# Mutating a helical minibinder against the B5 domain of phenylalanine–tRNA ligase

How does a small protein grip a surface where acids, arginines and greasy side chains lie close together? A charge that attracts one neighbor may repel the next, and a nonpolar group may cover a polar one that needs water. This is the problem posed by the B5 domain of the phenylalanine–tRNA ligase beta subunit from Thermosynechococcus vestitus. All structures and binding effects here are computed rather than measured, and may be mistaken.

Target sequence: PLERTLTLRLEQVHRLLGAVVSEAEDSDEPAYLDPETVEELLSRLGFHLSRQETLEDELVVWSVTVPPYRFRDIEREVDLIEEIARLYGYDRFEE

Starting binder, 72 residues: QEEEEEKEFFRIKRRMIMFLFGLRRMLKFARHMMENGENPEIAEKAYEFLLEQRDRVMDFFFDFLDAYEKLQ

Predicted starting complex, target first:
């Protein structure tokens, strides 16, 4: 195939990576990667993200186009989630 | 007490996800050696083994997460 398309769910990004370290003074509440950050990070790596229509506005799901030179190492949603974590910085997630 | 259990779960989950990421990095290294290394046949065997282990670890990890979340 010329392209591979994967589904990426923001809920799964949050589920696997957890909260991020917040600089806000109100740090009692957990903070999570926002959709715009996910889009920026993956776009820098050459992926194209298109938001899917969902039944609920708070549900963010993308259709992610994987370029052919990444087919060998981007096969599943979790591969995209690792790329997000790697580029964002593993140190920037709460322990 | 409940707070301590949630902190321990997050710590365990973080360790499991980092292990998964480590396996992926090992797979990428093995593929690099298959394409550019002096011993591509050995690298290929390592890649195939790691790929199988990654699949098993992924299944275990998501099963573990699903089970814990049902107990909530």
């Amino acid at each position: 195939p010329l392209e591979r398309t994967l589904t990426l769910r923001l809920e799964q990004v949050h589920r696997l990576l957890g909260a991020v370290v917040s600089e806000a003074e109100d740090s009692d509440e957990p903070a999570y990667l926002d959709p715009e950050t996910v889009e920026e990070l993956l776009s820098r790596l050459g992926f194209h993200l298109s938001r899917q229509e969902t039944l609920e506005d708070e549900l963010v799901v993308w259709s992610v186009t994987v370029p052919p030179y990444r087919f060998r190492d981007i096969e599943r949603e979790v591969d995209l989630i690792e790329e997000i974590a790697r580029l964002y910085g593993y140190d920037r997630f709460e322990e | 007490q409940e707070e301590e259990e949630e902190k321990e779960f997050f710590r365990i989950k973080r360790r499991m996800i980092m292990f998964l990421f480590g396996l992926r990095r090992m797979l990428k290294f093995a593929r690099h050696m298959m394409e550019n290394g002096e011993n591509p046949e050995i690298a290929e065997k390592a890649y195939e083994f790691l790929l199988e282990q990654r699949d098993r670890v992924m299944d275990f990890f998501f099963d573990f997460l699903d089970a814990y979340e049902k107990l909530q």

The binder presents two helices. The first reaches the target's Leu16, Tyr90 and an acidic cluster of Asp73, Asp79, Glu82 and Glu83. The second meets the target's Arg15, Leu16, Arg76 and Val78. Each trial mutates the binder and is compared with the parent, the best design so far.

1. What happens when Phe10 goes to Ile and Ile17 to Leu? The result is a better predicted binder and becomes the parent. In the first helix, Phe10 has no lasting target contact, whereas Ile10 rests against the target's Glu95. The binder's Leu17 meets the target's Leu16, as Ile did. The added contact may help, as may leucine's preference for helices, but the two cannot be separated.

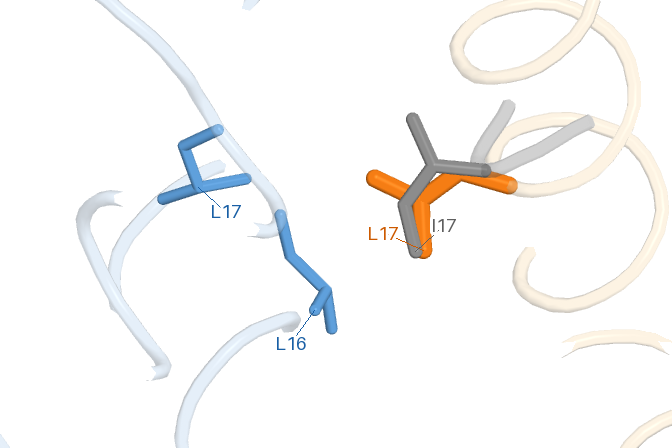
Ile17 to Leu beside target Leu16 and Leu17, with the old side chain gray, the new one orange and target residues blue. In every panel, a dashed line is a polar contact in that particular model; the text goes by what most predictions agree on, which may be fewer bonds.

2. How do Arg24 to Glu and Asp66 to Thr fare? They bring a large predicted loss, and the binder cannot be placed reliably. In the parent, Arg24 forms salt bridges with the target's Asp73, Asp79, Glu82 and Glu83, while Asp66 pairs with the target's Arg15. Putting an acid among those acids is the likelier cause, although Thr also gives up a charge pair.

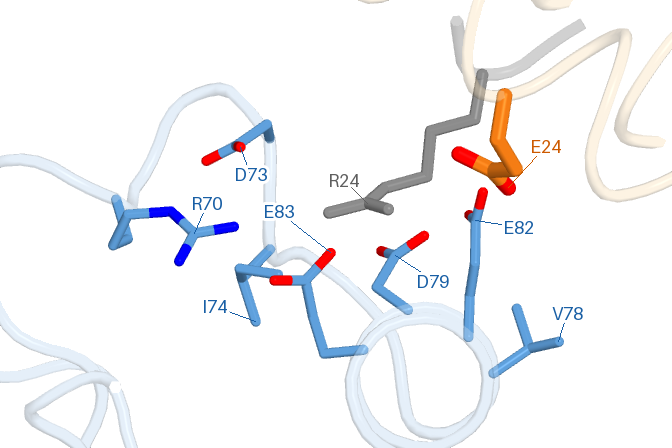
Arg24 to Glu with target Arg70, Asp73, Asp79, Glu82 and Glu83.

3. What about Leu51 to Met with Leu65 to Val, both in the second helix? This is computed to be unfavorable. Leu51 only grazes the target's Glu75, and Met makes no lasting contact. Leu65 lies against the target's Arg15, which Val scarcely reaches. Valine branches next to the backbone, so it may fit both the arginine and the helix less well.

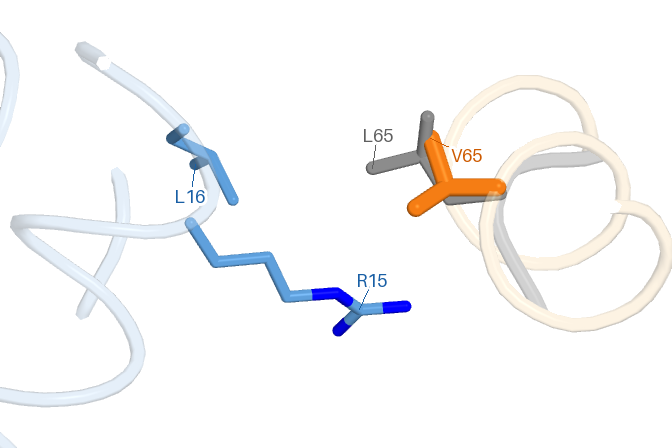
Leu65 to Val near target Arg15 and Leu16.

4. What follows from Leu17 to Tyr and Glu69 to Phe? The variant is a much poorer predicted binder, with no dependable bound arrangement. Tyr brings a bulky ring and a hydroxyl to the spot where the binder's Leu17 meets the target's Leu16. Phe cannot keep Glu69's salt bridge to the target's Arg15. Either could be responsible.

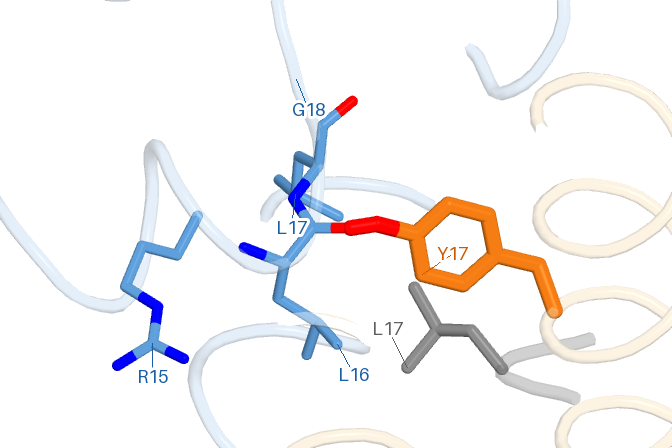
Leu17 to Tyr beside target Arg15, Leu16, Leu17 and Gly18.

5. What does Ile42 to Leu do? Predicted binding is essentially unchanged, and the parent stays. Neither side chain at this second-helix position keeps contact with the target, so exchanging such similar residues probably matters little.

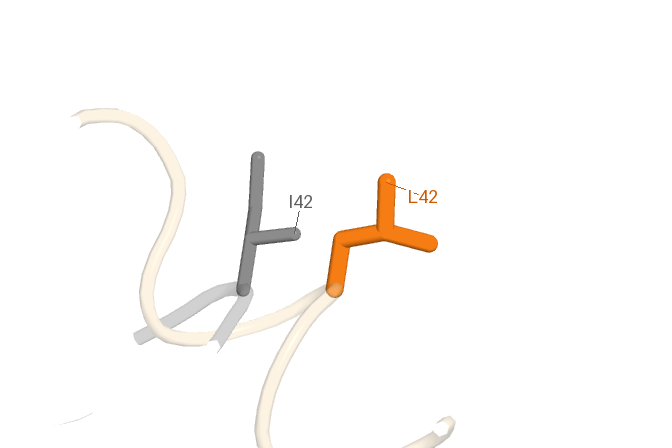
Ile42 to Leu, with no target residue close enough to be drawn.

6. How does the design respond to Arg14 to Ile and Leu17 to Ala? The pair is computed to be strongly unfavorable, and the binder's position becomes uncertain. Arg14 donates a hydrogen bond to the backbone of the target's Tyr90, which an Ile side chain cannot do. Ala removes most of the side chain that covers the target's Leu16. Both losses plausibly contribute.

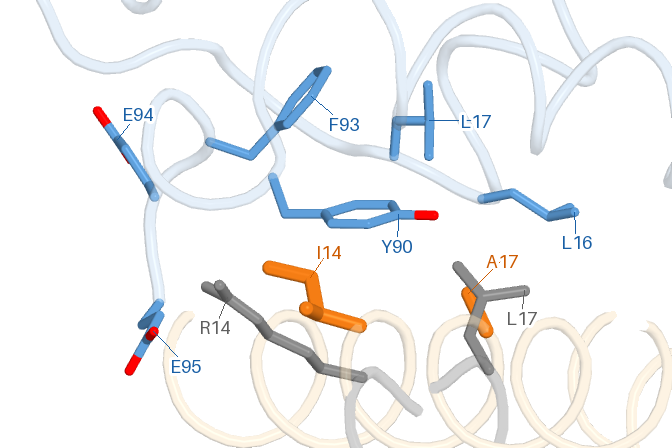
Arg14 to Ile and Leu17 to Ala with target Leu16, Leu17, Tyr90, Phe93 and Glu95.

7. What comes of Arg31 to Glu with Phe61 to Tyr? A large predicted loss follows. Arg31 lies against the target's Arg72 despite their like charges, and Glu keeps that contact while adding a salt bridge. Meanwhile Phe61's contact with the target's Leu16 dwindles with Tyr. The hydroxyl may be unwelcome at that nonpolar spot, though neither mutation is tested alone. A new salt bridge does not guarantee a better design.

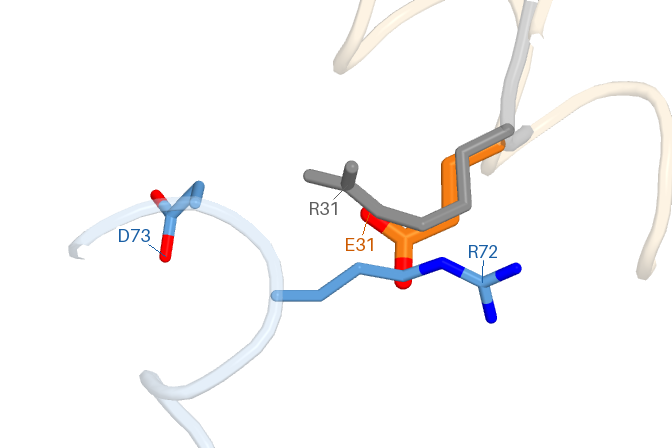
Arg31 to Glu beside target Arg72 and Asp73.

8. What is the effect of Phe62 to Val? It gives a far poorer predicted binder, which finds no well-defined place on the target. In the parent, Phe62 presses against the target's Leu16 from the second helix. This mutation comes alone, so the loss belongs to it. Valine is also nonpolar, but probably too small to replace the ring.

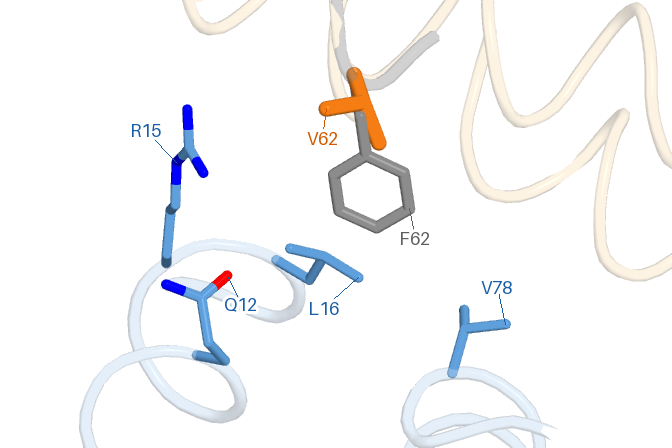
Phe62 to Val near target Gln12, Arg15, Leu16 and Val78.

9. And Phe21 to Ile together with Arg24 to Phe? The predicted loss is large, and no trustworthy complex emerges. Phe21 spans the target's Glu82 and Tyr90, a reach Ile may lack. Phe at position 24 offers the target's acidic cluster neither charge nor hydrogen bonds. As in trial 2, losing Arg24 is a likely cause but is not isolated.

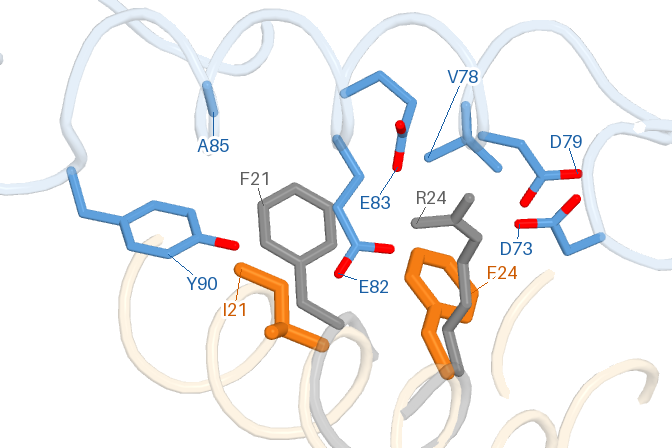
Arg24 to Phe and Phe21 to Ile, overlaid on the parent's pose, with target Asp73, Asp79, Glu82, Glu83 and Tyr90.

10. How does Lys13 to Arg turn out? It is a predicted gain and is carried forward. Arg keeps the hydrogen bond that Lys makes to the backbone of the target's Arg15 and adds a salt bridge to the target's Glu94, which the binder's Ile10 now also touches. Arginine's longer reach and broad charged tip probably let it serve both partners.

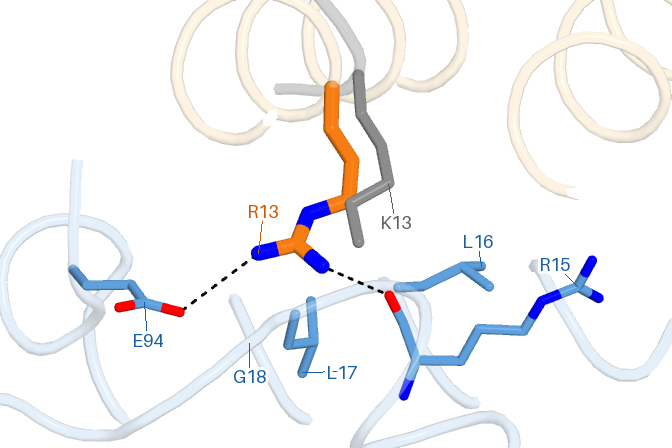
Lys13 to Arg with target Arg15, Leu16, Gly18 and Glu94.

11. What happens with Arg14 to Lys and Arg54 to Phe? The pair is computed to be favorable, giving a new parent. Lys14 gives up salt bridges to the target's Asp91 and Glu95, but keeps the hydrogen bond to the target's Tyr90 backbone and adds one to that of Phe93. Arg54 pairs with the target's Asp79 but sits near the like charge of its Arg76. Phe54 instead lies against Arg76, which the binder's Met58 no longer touches. Better backbone bonding and relief of repulsion may both contribute.

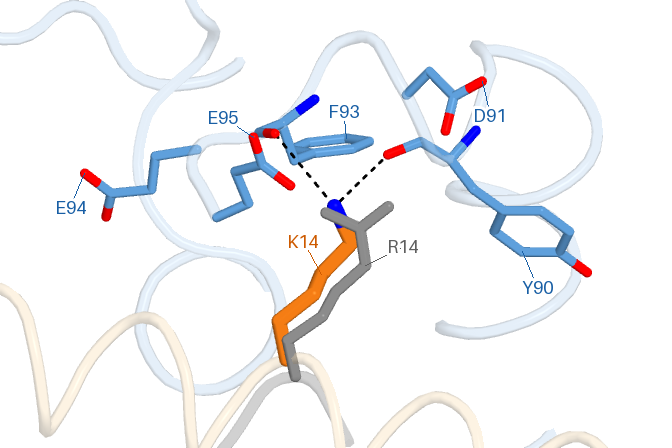
Arg14 to Lys with target Tyr90, Asp91, Phe93, Glu94 and Glu95.

12. Where do Gln1 to Asn and Leu65 to Ile lead? They yield a poorer predicted binder. Position 1, at the binder's tip, stays clear of the target with either residue. Ile65 only brushes the target's Arg15, where Leu makes firm contact. This echoes Val in trial 3 and points to position 65.

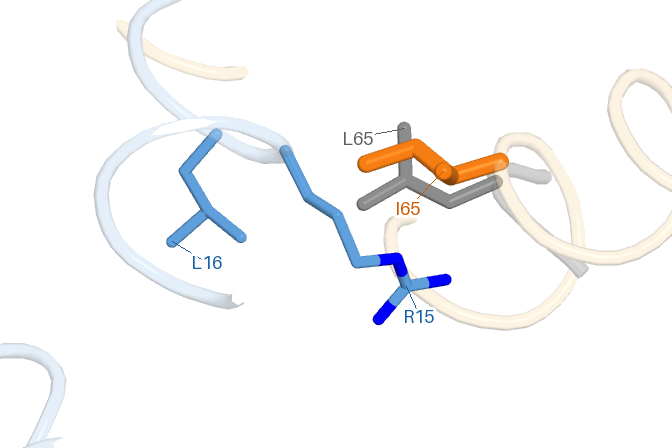
Leu65 to Ile near target Arg15 and Leu16.

13. What about Arg13 to Tyr with Lys14 to Met? These are computed to be highly unfavorable, leaving the binding mode unresolved. The parent's two basic residues bond to the target's backbone at Arg15, Tyr90 and Phe93, and Arg13 pairs with the target's Glu94. Both replacements are uncharged, and Met has no side-chain donor, so much of this network is presumably lost.

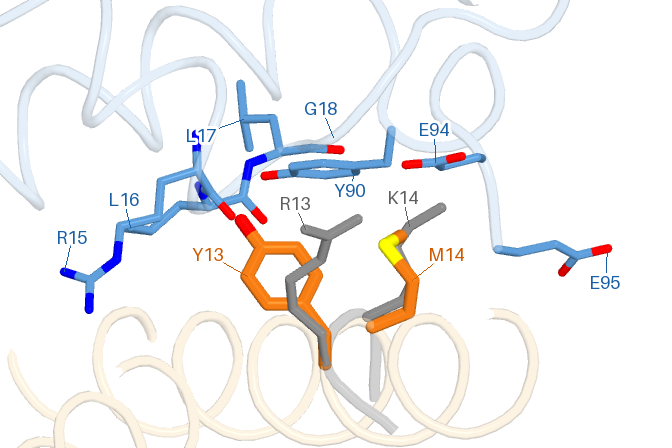
Lys14 to Met and Arg13 to Tyr, overlaid on the parent's pose, with target Arg15, Tyr90, Glu94 and Glu95.

14. How do Phe21 to Met and Phe54 to Arg compare with the parent? They amount to a predicted loss. Met21 keeps contact with the target's Glu82 but trades Tyr90 for Arg86, and the binder's Leu17 loses touch with the target's Leu16. Arg54 forms salt bridges with the target's Glu75 and Asp79, yet again sits near its Arg76. Looser nonpolar contact and renewed repulsion may outweigh those bridges.

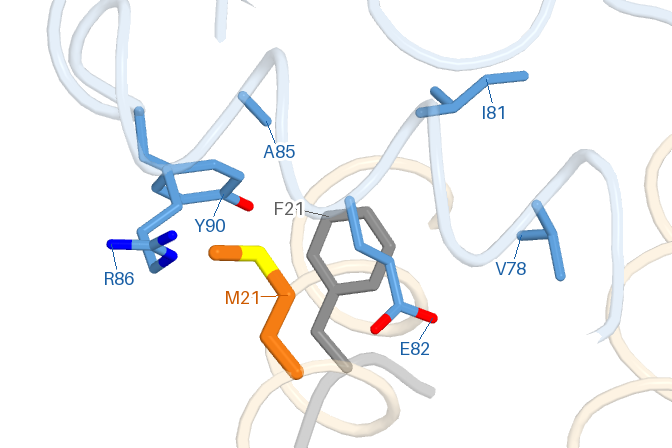
Phe21 to Met with target Glu82, Ala85, Arg86 and Tyr90.

15. What do Met58 to Tyr and Phe62 to Gln do? They make a poorer predicted binder. Tyr58 touches the target's Val78, as Met does. Gln62 forms hydrogen bonds with the target's Gln12 and Arg15 but abandons its Leu16, and the binder's Lys14 loses its bond to the target's Phe93. The new polar contacts apparently do not repay these losses.

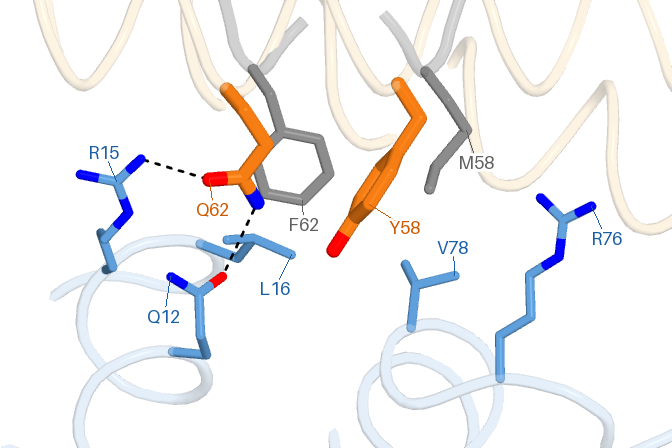
Phe62 to Gln and Met58 to Tyr with target Gln12, Arg15, Leu16, Arg76 and Val78.

16. What if Met58 to Tyr comes with Leu65 to Ile? This combination is computed to be unfavorable. Tyr58 still meets the target's Val78, Ile65 this time keeps contact with the target's Arg15, and the binder's Arg25 gains a hydrogen bond to the target's Tyr90. The contacts do not explain the loss, though branching next to the backbone at position 65 is again a suspect.

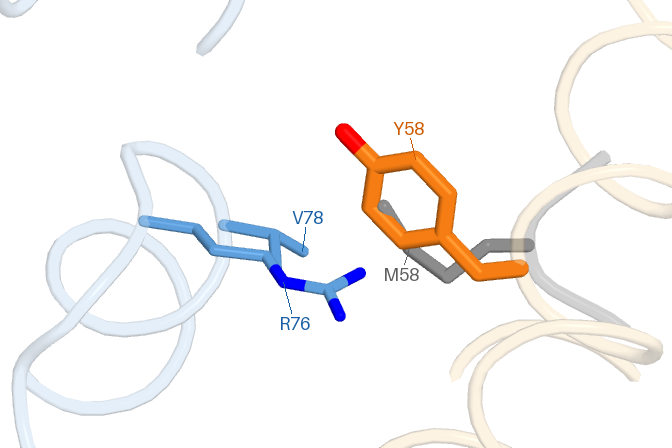
Met58 to Tyr beside target Arg76 and Val78.

17. And Met58 to Tyr with Asp66 to Ser? Predicted binding stays about level, so the parent is kept. Tyr58 maintains contact with the target's Val78, and Ser66 replaces a salt bridge to the target's Arg15 with a hydrogen bond. Unless their effects cancel, both are tolerated, which shifts suspicion in the previous two trials toward Gln62 and Ile65.

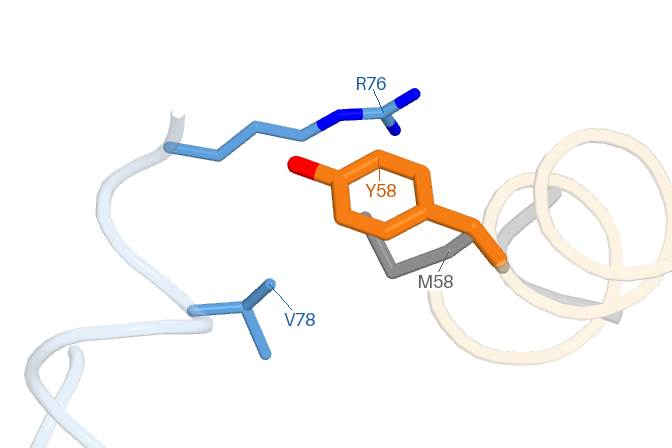
Met58 to Tyr with target Arg76 and Val78.

18. What results from Lys28 to Ile and Phe62 to Gln? The outcome is a large predicted loss. Ile28 still touches the target's Asp73 but cannot form lysine's salt bridge. Gln62 again exchanges contact with the target's Leu16 for a hydrogen bond to its Arg15. The binder's Arg13 and Lys14 also lose their bonds to the target's backbone at Arg15 and Phe93. The deeper loss than in trial 15 suggests that the charge at position 28 matters.

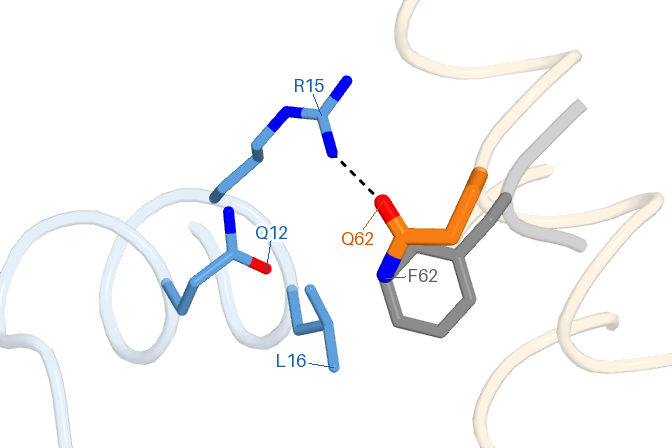
Phe62 to Gln near target Gln12, Arg15 and Leu16.

19. How does Leu51 to Glu fare alongside Phe62 to Gln? The variant is a much poorer predicted binder. Leu51 has no lasting target contact in this parent, while Glu51 pairs with the target's Arg76 but approaches the like charge of its Glu75. Gln62 bonds to the target's Gln12 and Arg15 instead of covering Leu16, and the binder's Lys14 again loses its bond to the target's Phe93. Repulsion may compound the cost of removing the ring.

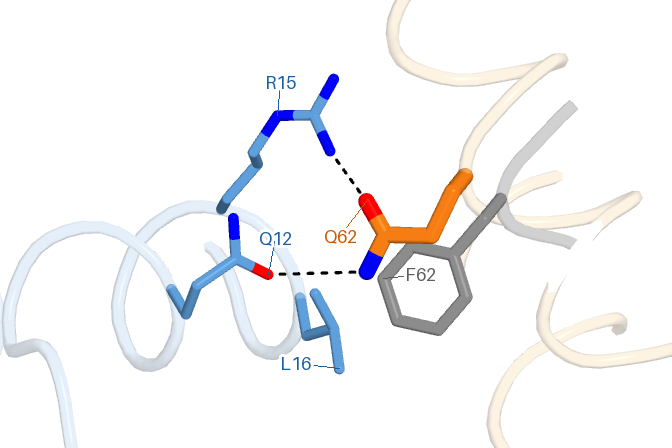
Phe62 to Gln with target Gln12, Arg15 and Leu16.

The best design overall is the one from trial 11. It carries Phe10 to Ile, Lys13 to Arg, Arg14 to Lys, Ile17 to Leu and Arg54 to Phe, and is a far better predicted binder than the start, with a confidently modelled interface.

Final sequence: QEEEEEKEFIRIRKRMLMFLFGLRRMLKFARHMMENGENPEIAEKAYEFLLEQFDRVMDFFFDFLDAYEKLQ

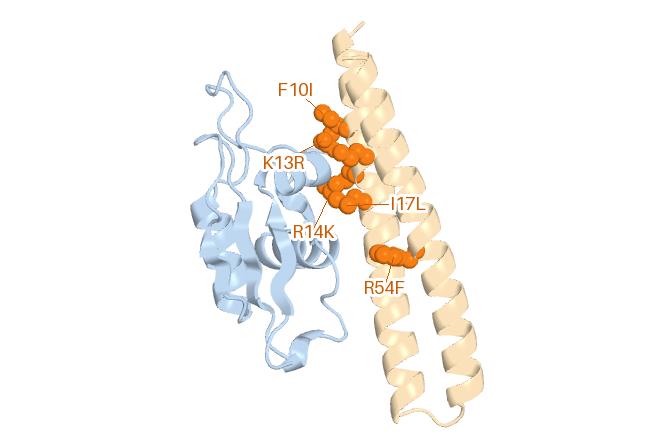
The final complex, with the target pale blue, the binder pale orange and the side chains that differ from the start as orange spheres.

What does this target want from a binder? The predictions favor nonpolar cover for the target's Leu16, supplied by the binder's Leu17, Phe61 and Phe62, with Phe21 against the target's Glu82 and Tyr90. They also favor positive side chains on the first helix: Arg24 and Lys28 at the acidic cluster, and Arg13 and Lys14 bonding to exposed target backbone, with Arg13 also reaching the target's Glu94. On the second helix, the preferred design sets Phe54 against the target's Arg76, and Leu65 with the acidic Asp66 and Glu69 around the target's Arg15. Binder positions 42, 58 and 66 appear to tolerate the replacements tried.

The predictions argue against small or polar residues at position 62, Val or Ile at 65, loss of the positive charge at 24, and trading nonpolar contact for extra salt bridges or hydrogen bonds. Most of these lessons rest on paired mutations. The clearest evidence for individual residues is for Phe62 and Arg13.